Interviewer: What surface does this nanobody cover on its target, an acyl carrier protein from Eubacteriales?

The target: MALLQLTCNIYGIRMNTVDERLKTIILSTMRIGIDLEDIEEETDLINDLLFDSIQVLRLISRIEEEFAITIENEDSLVELVQNYGLLKGFIEKTVTGDSRC

The starting binder: QVQLQESGGGLVQAGGSLRLSCAVSGISLRSALMYWYRQAPGKQRELVAIIVTESNTQYADSAKGRFTISRDNTKNTVYLQMDNLKPEDTAVYYCNAYRGSKDYWGQGTQVTVSS

Modelled complex:
Amino acid sequence: MALLQLTCNIYGIRMNTVDERLKTIILSTMRIGIDLEDIEEETDLINDLLFDSIQVLRLISRIEEEFAITIENEDSLVELVQNYGLLKGFIEKTVTGDSRC
Amino acid sequence: QVQLQESGGGLVQAGGSLRLSCAVSGISLRSALMYWYRQAPGKQRELVAIIVTESNTQYADSAKGRFTISRDNTKNTVYLQMDNLKPEDTAVYYCNAYRGSKDYWGQGTQVTVSS
């Protein structure tokens, strides 16, 4: 715990955020060339970025792998992917223990 | 400025019911993850319930079947209906909003369940 908090702010080095990591996963799942900046807090992956059901399942699997979490109810994630900020927040709260920086 | 105000706590006999309210200002409930936590004396704060949407809720094992989280988006208010209360439910109950990578907390409301 203490080492994790030290690495967050030591020497001004920034760790990759959930935001950055999640956007990278989203873009690699889409196979479409948009920029990270084109994904906004209110972005709806289904209706704005046109994710189909296969892409949602792939996204869930990659999120589980990247963040080392288990998502027990895939139906609950369908609603979260319709709002990027909520999806990001859910991941952040799930992986957050005592990792305040 | 984001503010959360809990209300509805109090003293109730075992087997009774209470409804907690959390009035939220400064953010829309549609854009935040909303939680109820509780902290009993001498214990760590623990999650009670989560609401993402009206059809997307989760509960701690201790709350399942007795507590119901809900919201009214027009009043920007989250609720916790607590039924069949037990002395072990005695705690300060906190409303929490998570939005923009930041936690917002209310001041808490005391719930005391007498046997």

Designer: A mostly helical patch. The target's L80, L86, G89 and F90 form a nonpolar area, accompanied by charged E41, E79, E92 and K93. Numbering is sequential along each chain, not an antibody scheme. All structures and outcomes here come from computation, not experiment. Each step mutates the baseline, the best design so far.

Interviewer: Can S31Y/S55G be regarded as beneficial?

Designer: No, it is predicted to be detrimental. In CDR1, tyrosine only grazes the target's E42, N83 and L86, where serine grazed L86. In CDR2, glycine gives up a hydrogen bond to the target's E79. Either mutation could be responsible.

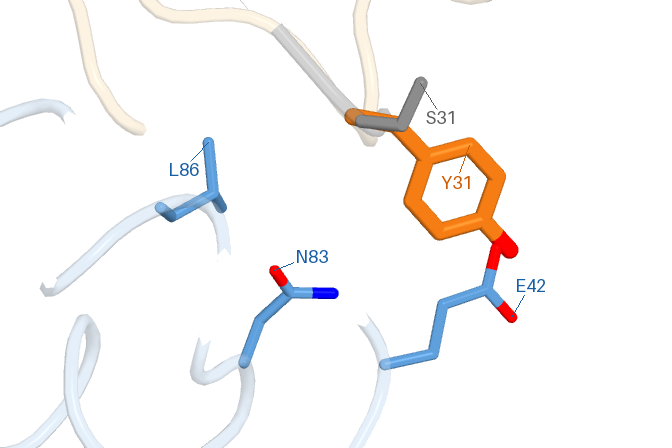
S31Y near the target's E42, N83 and L86, with the old side chain gray, the new one orange and target residues blue. Only one of the repeated predictions is pictured each time, with dashes for its possible hydrogen bonds; the discussion ignores those that don't recur across predictions.

Interviewer: Would binding be better or worse after R99H/G100W?

Designer: Better, in the prediction, and this becomes the baseline. In CDR3, histidine loses arginine's salt bridge to the target's E41, but tryptophan lies against E41 and E42, where glycine had no stable contact. That added surface may help, though both residues change together and the binder shifts, rearranging its CDR2 contacts.

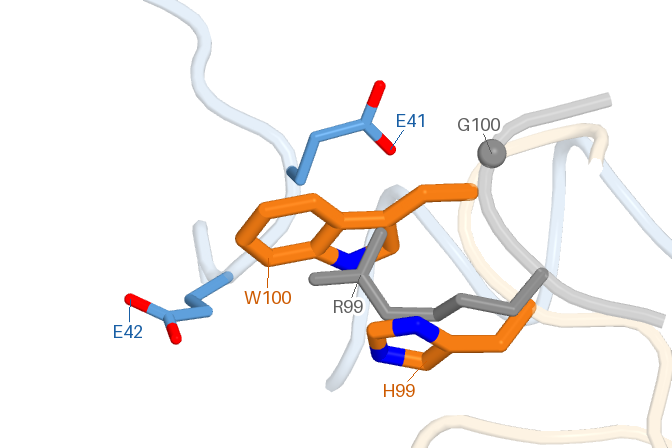
R99H/G100W beside the target's E41 and E42.

Interviewer: Would T53F be preferred over the baseline?

Designer: No, the baseline is predicted to bind better. This CDR2 threonine rests against the target's E79. Phenylalanine also reaches S76, L80 and L86, but the binder's S55 loses a backbone hydrogen bond to the target's N73. Extra contact may not compensate for replacing a small polar residue beside a carboxylate.

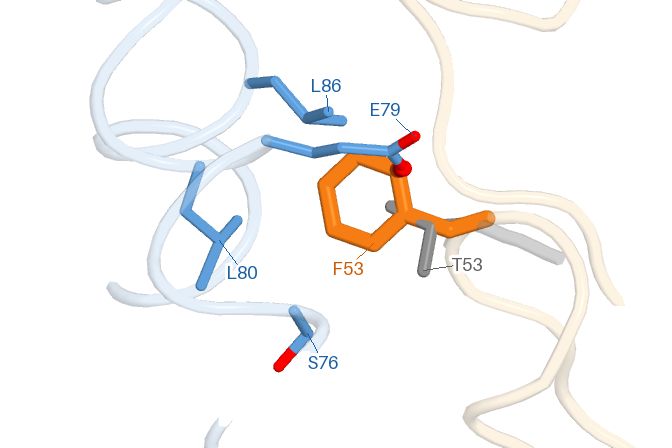
T53F with the target's S76, E79, L80 and L86.

Interviewer: Tell me whether S101R affects binding.

Designer: It seems to: predicted binding weakens greatly. The CDR3 serine hydrogen-bonds to the target's E92, while the arginine variant cannot be placed reliably. Despite its complementary charge, arginine may be too long here.

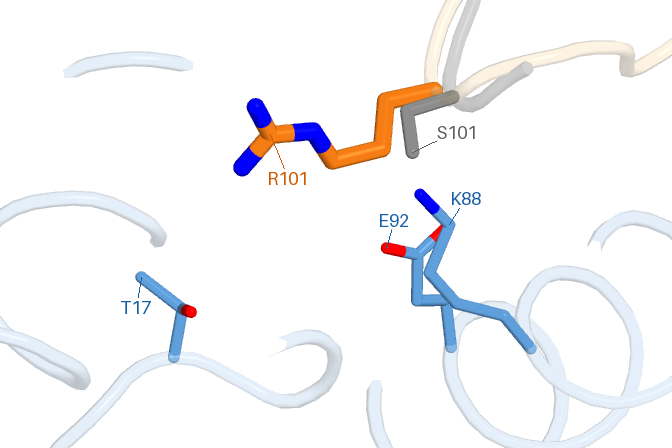
S101R overlaid on the earlier pose, with the target's T17, K88 and E92.

Interviewer: Is S31N/S55G beneficial?

Designer: No, it looks inconsequential in the model, so the baseline stays. Asparagine turns serine's faint contacts into hydrogen bonds with the target's E42 and N83, while glycine loses the backbone bond to N73. Gain and loss may cancel.

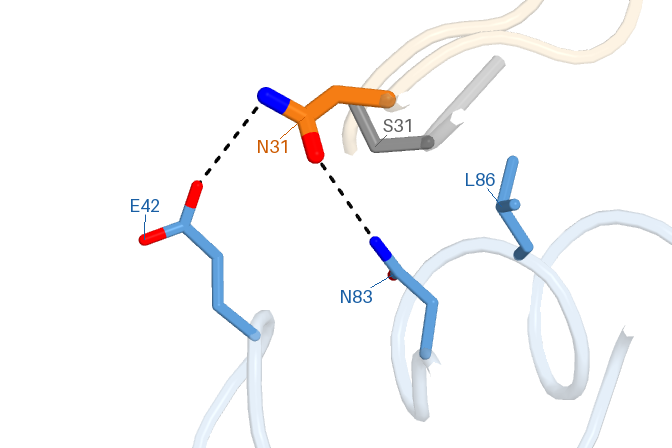
S31N with the target's E42, N83 and L86.

Interviewer: Better or worse after V52I?

Designer: Neither, predicted binding is similar, and valine stays. In CDR2 it touches the target's L86 and F90, whereas isoleucine touches L80 and F90. Trading one leucine for another apparently adds little.

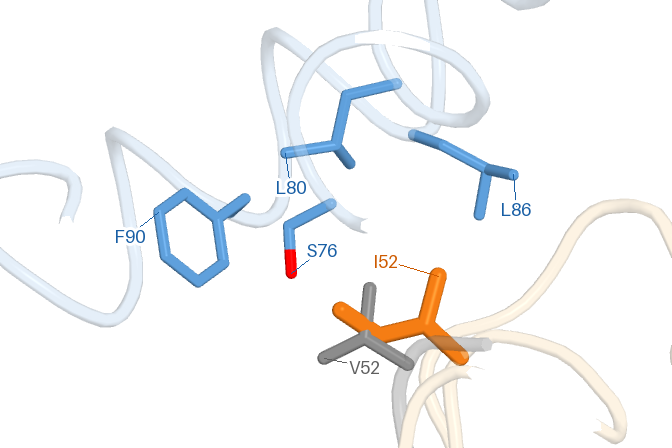
V52I among the target's S76, L80, L86 and F90.

Interviewer: Would the T53E variant be preferred?

Designer: No, the model favors the baseline. Like threonine, glutamate touches the target's E79, but it brings two negative charges together, which probably costs something. The binder's S55 also loses its bond to the target's N73.

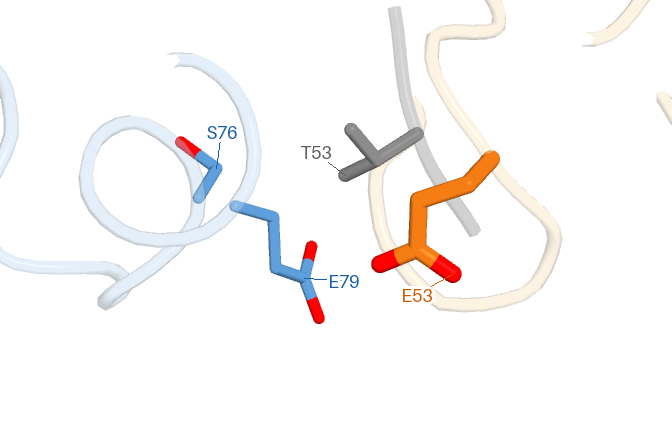
T53E near the target's S76 and E79.

Interviewer: Does L33F affect binding?

Designer: It seems to: predicted binding improves greatly, giving a new baseline. This CDR1 residue keeps the target's L86, G89 and F90 as partners and leaves K93. A broad ring plausibly fits well over glycine, which has no side chain. The pose also shifts: CDR2 loses hydrogen bonds, while the binder's S28, R30 backbone and S31 gain them with the target's E42, N83 and E41, respectively.

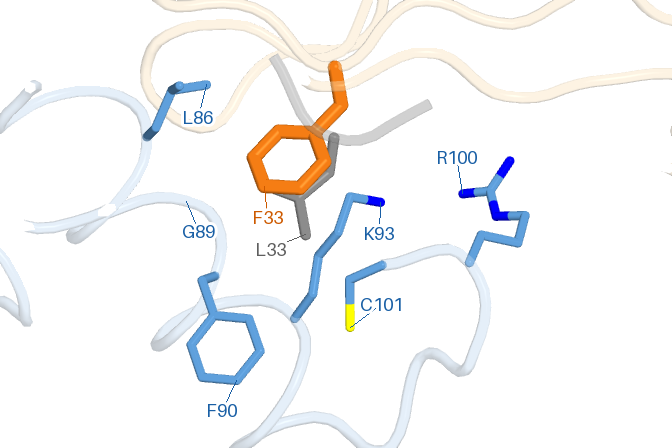
L33F with the target's L86, G89, F90, K93, R100 and C101.

Interviewer: Can Y98W/D103N be regarded as beneficial?

Designer: No, it is predicted to be strongly detrimental. In CDR3, tyrosine lies against the target's G89 and K93 and hydrogen-bonds to E92, while aspartate only brushes the target's R100. The variant has no dependable pose. Losing tyrosine's hydroxyl is a plausible cause, but the mutations aren't separated.

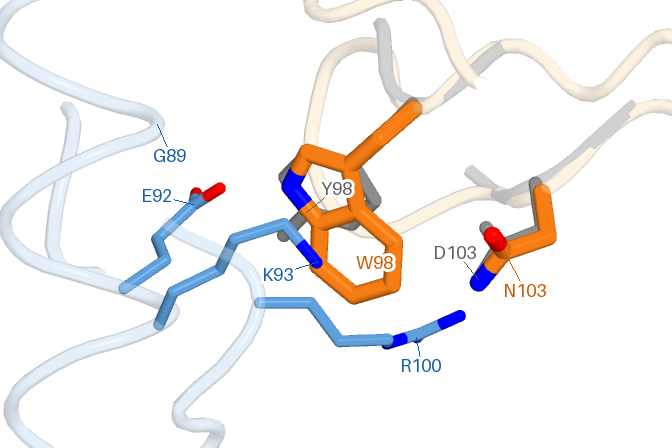
Y98W/D103N overlaid on the earlier pose, with the target's G89, E92, K93 and R100.

Interviewer: Would binding be better or worse after T53V?

Designer: Much worse, the prediction suggests, and the binder's placement becomes uncertain. In this baseline, threonine both touches and hydrogen-bonds to the target's E79. Valine has nearly the same shape but no hydroxyl, which points to that bond mattering.

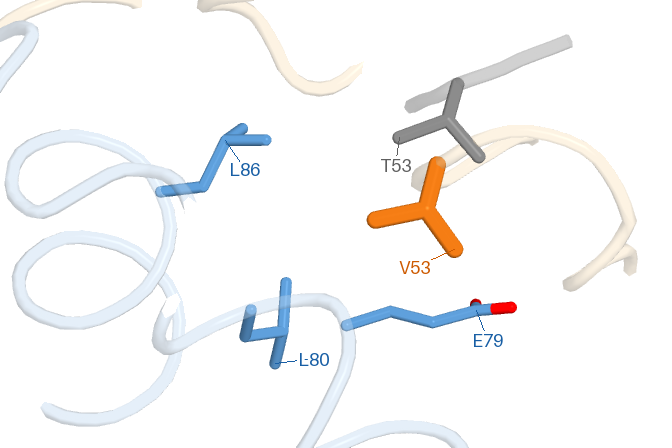
T53V with the target's E79, L80 and L86.

Interviewer: Would N56R be preferred over the baseline?

Designer: Yes, it is predicted to bind better and is carried forward. The CDR2 asparagine hardly reaches the target's E79. Arginine lies against the target's L80 and hydrogen-bonds to the backbone of its S76 and C101, so length and multiple donors seem useful. The binder's framework L47 also gains contact with the target's R100.

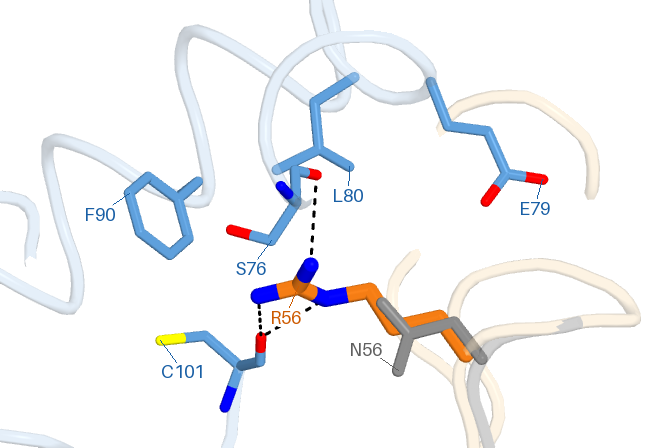
N56R with the target's S76, E79, L80, F90 and C101.

Interviewer: Tell me whether R30W affects binding.

Designer: It seems to: modelled binding weakens sharply. The CDR1 arginine rests on the target's E42, with its backbone bonded to N83. Tryptophan keeps no lasting contact. A flexible, positive side chain presumably suits this acidic loop better than a rigid ring.

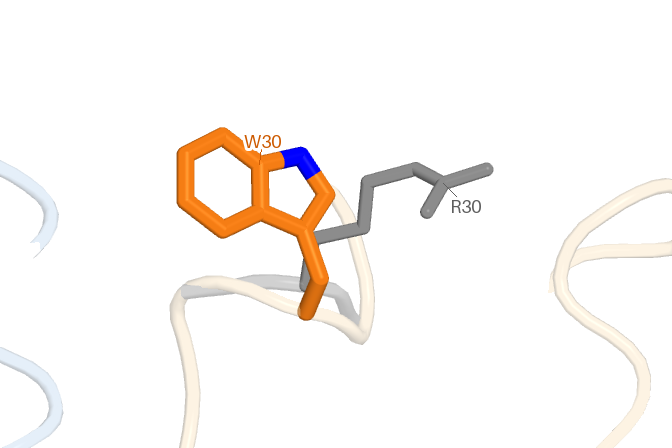
R30W with the old binder overlaid on the new pose, and no target residue near enough to draw.

Interviewer: Is S28A/I50L beneficial?

Designer: No, it is predicted to be inconsequential and isn't kept. Alanine in CDR1 loses serine's hydrogen bond to the target's E42, but the binder's R30 gains a salt bridge there, perhaps compensating. In CDR2, leucine touches the target's R100 as isoleucine does.

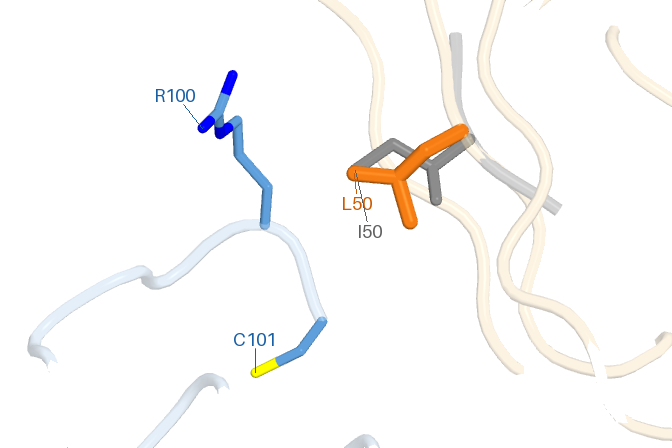
I50L beside the target's R100 and C101.

Interviewer: Better or worse after S31L?

Designer: Far worse, by the prediction. Serine now sits against the target's E41 and hydrogen-bonds to both E41 and N83. Leucine's bulkier side chain can make no such bonds, a likely reason, though the variant yields no trustworthy pose to inspect.

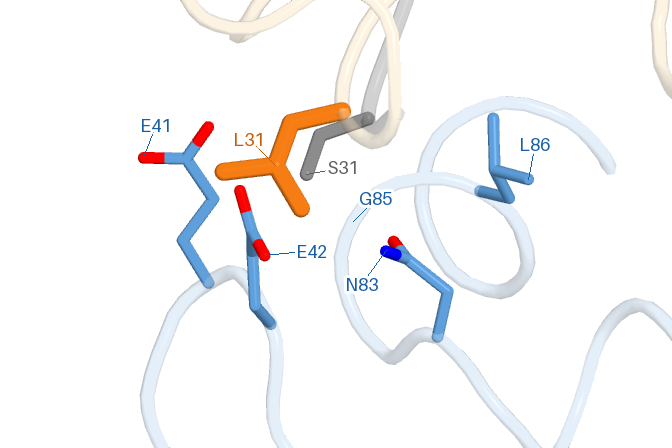
S31L overlaid on the earlier pose, with the target's E41, E42, N83, G85 and L86.

Interviewer: Would S55G/R56T be preferred?

Designer: No, the baseline is predicted to bind far better, and the variant's position is unresolved. Glycine removes the hydroxyl available to the target's E79, and threonine is probably too short to bridge the target's S76 and C101 as arginine does. Their separate costs are unknown.

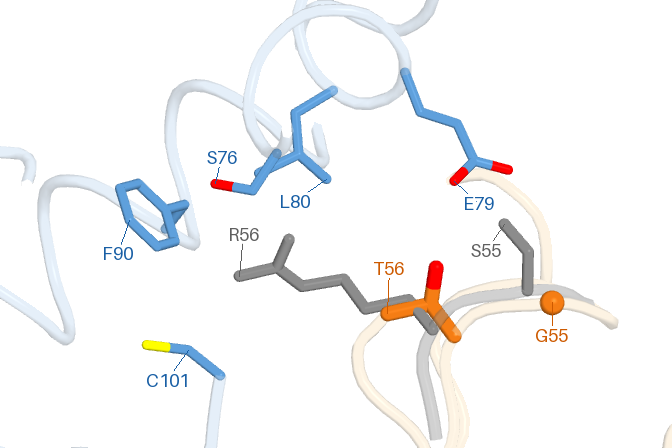
S55G/R56T overlaid on the earlier pose, with the target's S76, E79, L80, F90 and C101.

Interviewer: Does A32I affect binding?

Designer: It seems to: predicted binding weakens greatly, leaving no reliable pose. This CDR1 alanine only skims the target's L86, so the contacts don't explain the result. A branched side chain might crowd the loop.

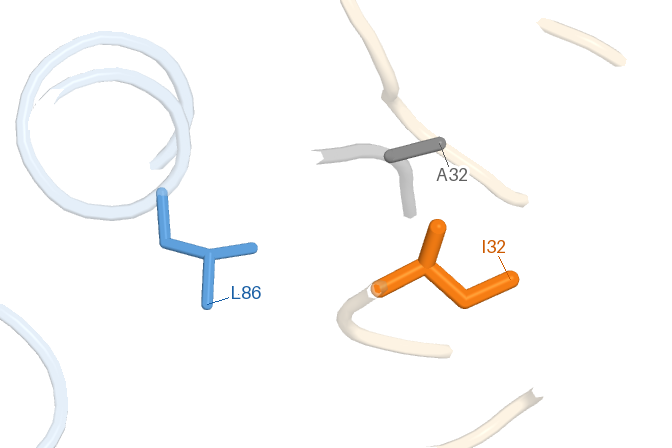
A32I beside the target's L86.

Interviewer: Can H99S be regarded as beneficial?

Designer: No, the prediction is strongly unfavorable, with no clear placement. In this baseline, the CDR3 histidine lies against the target's E41 and hydrogen-bonds to it. Serine is polar too, but probably lacks the reach.

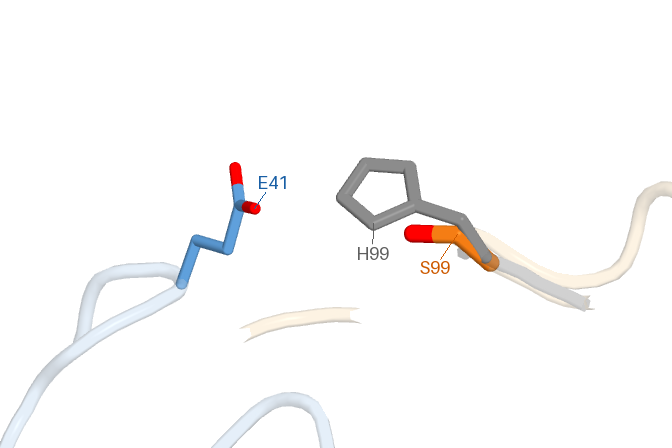
H99S overlaid on the earlier pose, with the target's E41.

Interviewer: With the binder's R56 in place, is binding better or worse after T53V?

Designer: Again predicted to be much worse, without a dependable pose. Threonine still hydrogen-bonds to the target's E79, and the added arginine apparently cannot make up for losing that hydroxyl.

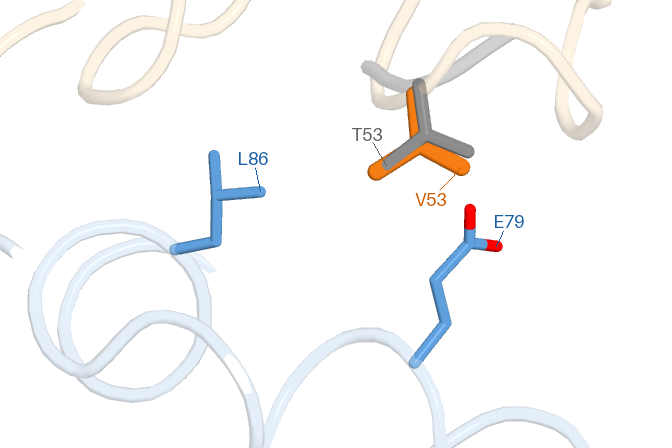
T53V overlaid on the earlier pose, with the target's E79 and L86.

Interviewer: Would S31G be preferred over the baseline?

Designer: No, the baseline is expected to bind far better. Glycine keeps none of serine's contacts with the target's E41 and N83. The binder's S28, R30 and Y35 also lose their links to the target's E42, N83 and R100, so the serine may steady its neighborhood.

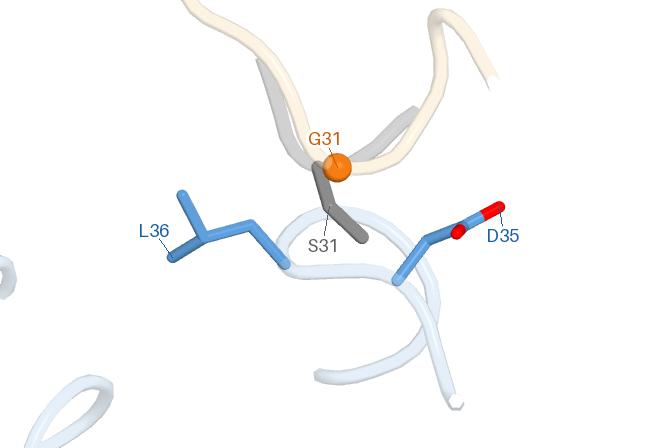
S31G with the old binder overlaid on the new pose, showing the target's D35 and L36.

Interviewer: Which design comes out best overall?

Designer: The one carrying L33F/N56R/R99H/G100W. It is predicted to bind far better than the start, with a confidently modelled interface.

Its sequence: QVQLQESGGGLVQAGGSLRLSCAVSGISLRSAFMYWYRQAPGKQRELVAIIVTESRTQYADSAKGRFTISRDNTKNTVYLQMDNLKPEDTAVYYCNAYHWSKDYWGQGTQVTVSS

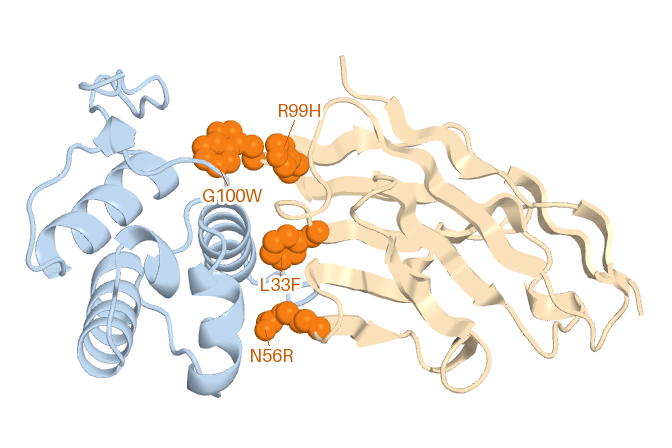
The final complex, with the target pale blue, the binder pale orange and side chains that differ from the start as orange spheres.

Interviewer: So what does this target want from a binder?

Designer: The predictions favor aromatic contact surrounded by well-placed hydrogen-bond donors. The binder's F33 covers the target's L86, G89 and F90. The binder's W100, which arrives together with H99, ends up against the target's E41, Y84, G85 and K88, and its Y98 spans the target's E92 and K93.

Small hydroxyl-bearing residues suit binder positions 31, 53 and 101, facing the target's E41, E79 and E92, respectively. Longer polar side chains suit the other anchors: the binder's R30 against the target's E42, H99 against E41, and R56 reaching the target's backbone.

Conservative changes at binder positions 28, 50 and 52 look neutral in the variants tried. The predictions argue against removing the hydroxyl at 31 or 53 in the final design, placing a negative charge against the target's E79, shortening the histidine at 99, or introducing tryptophan at 30, isoleucine at 32 or arginine at 101.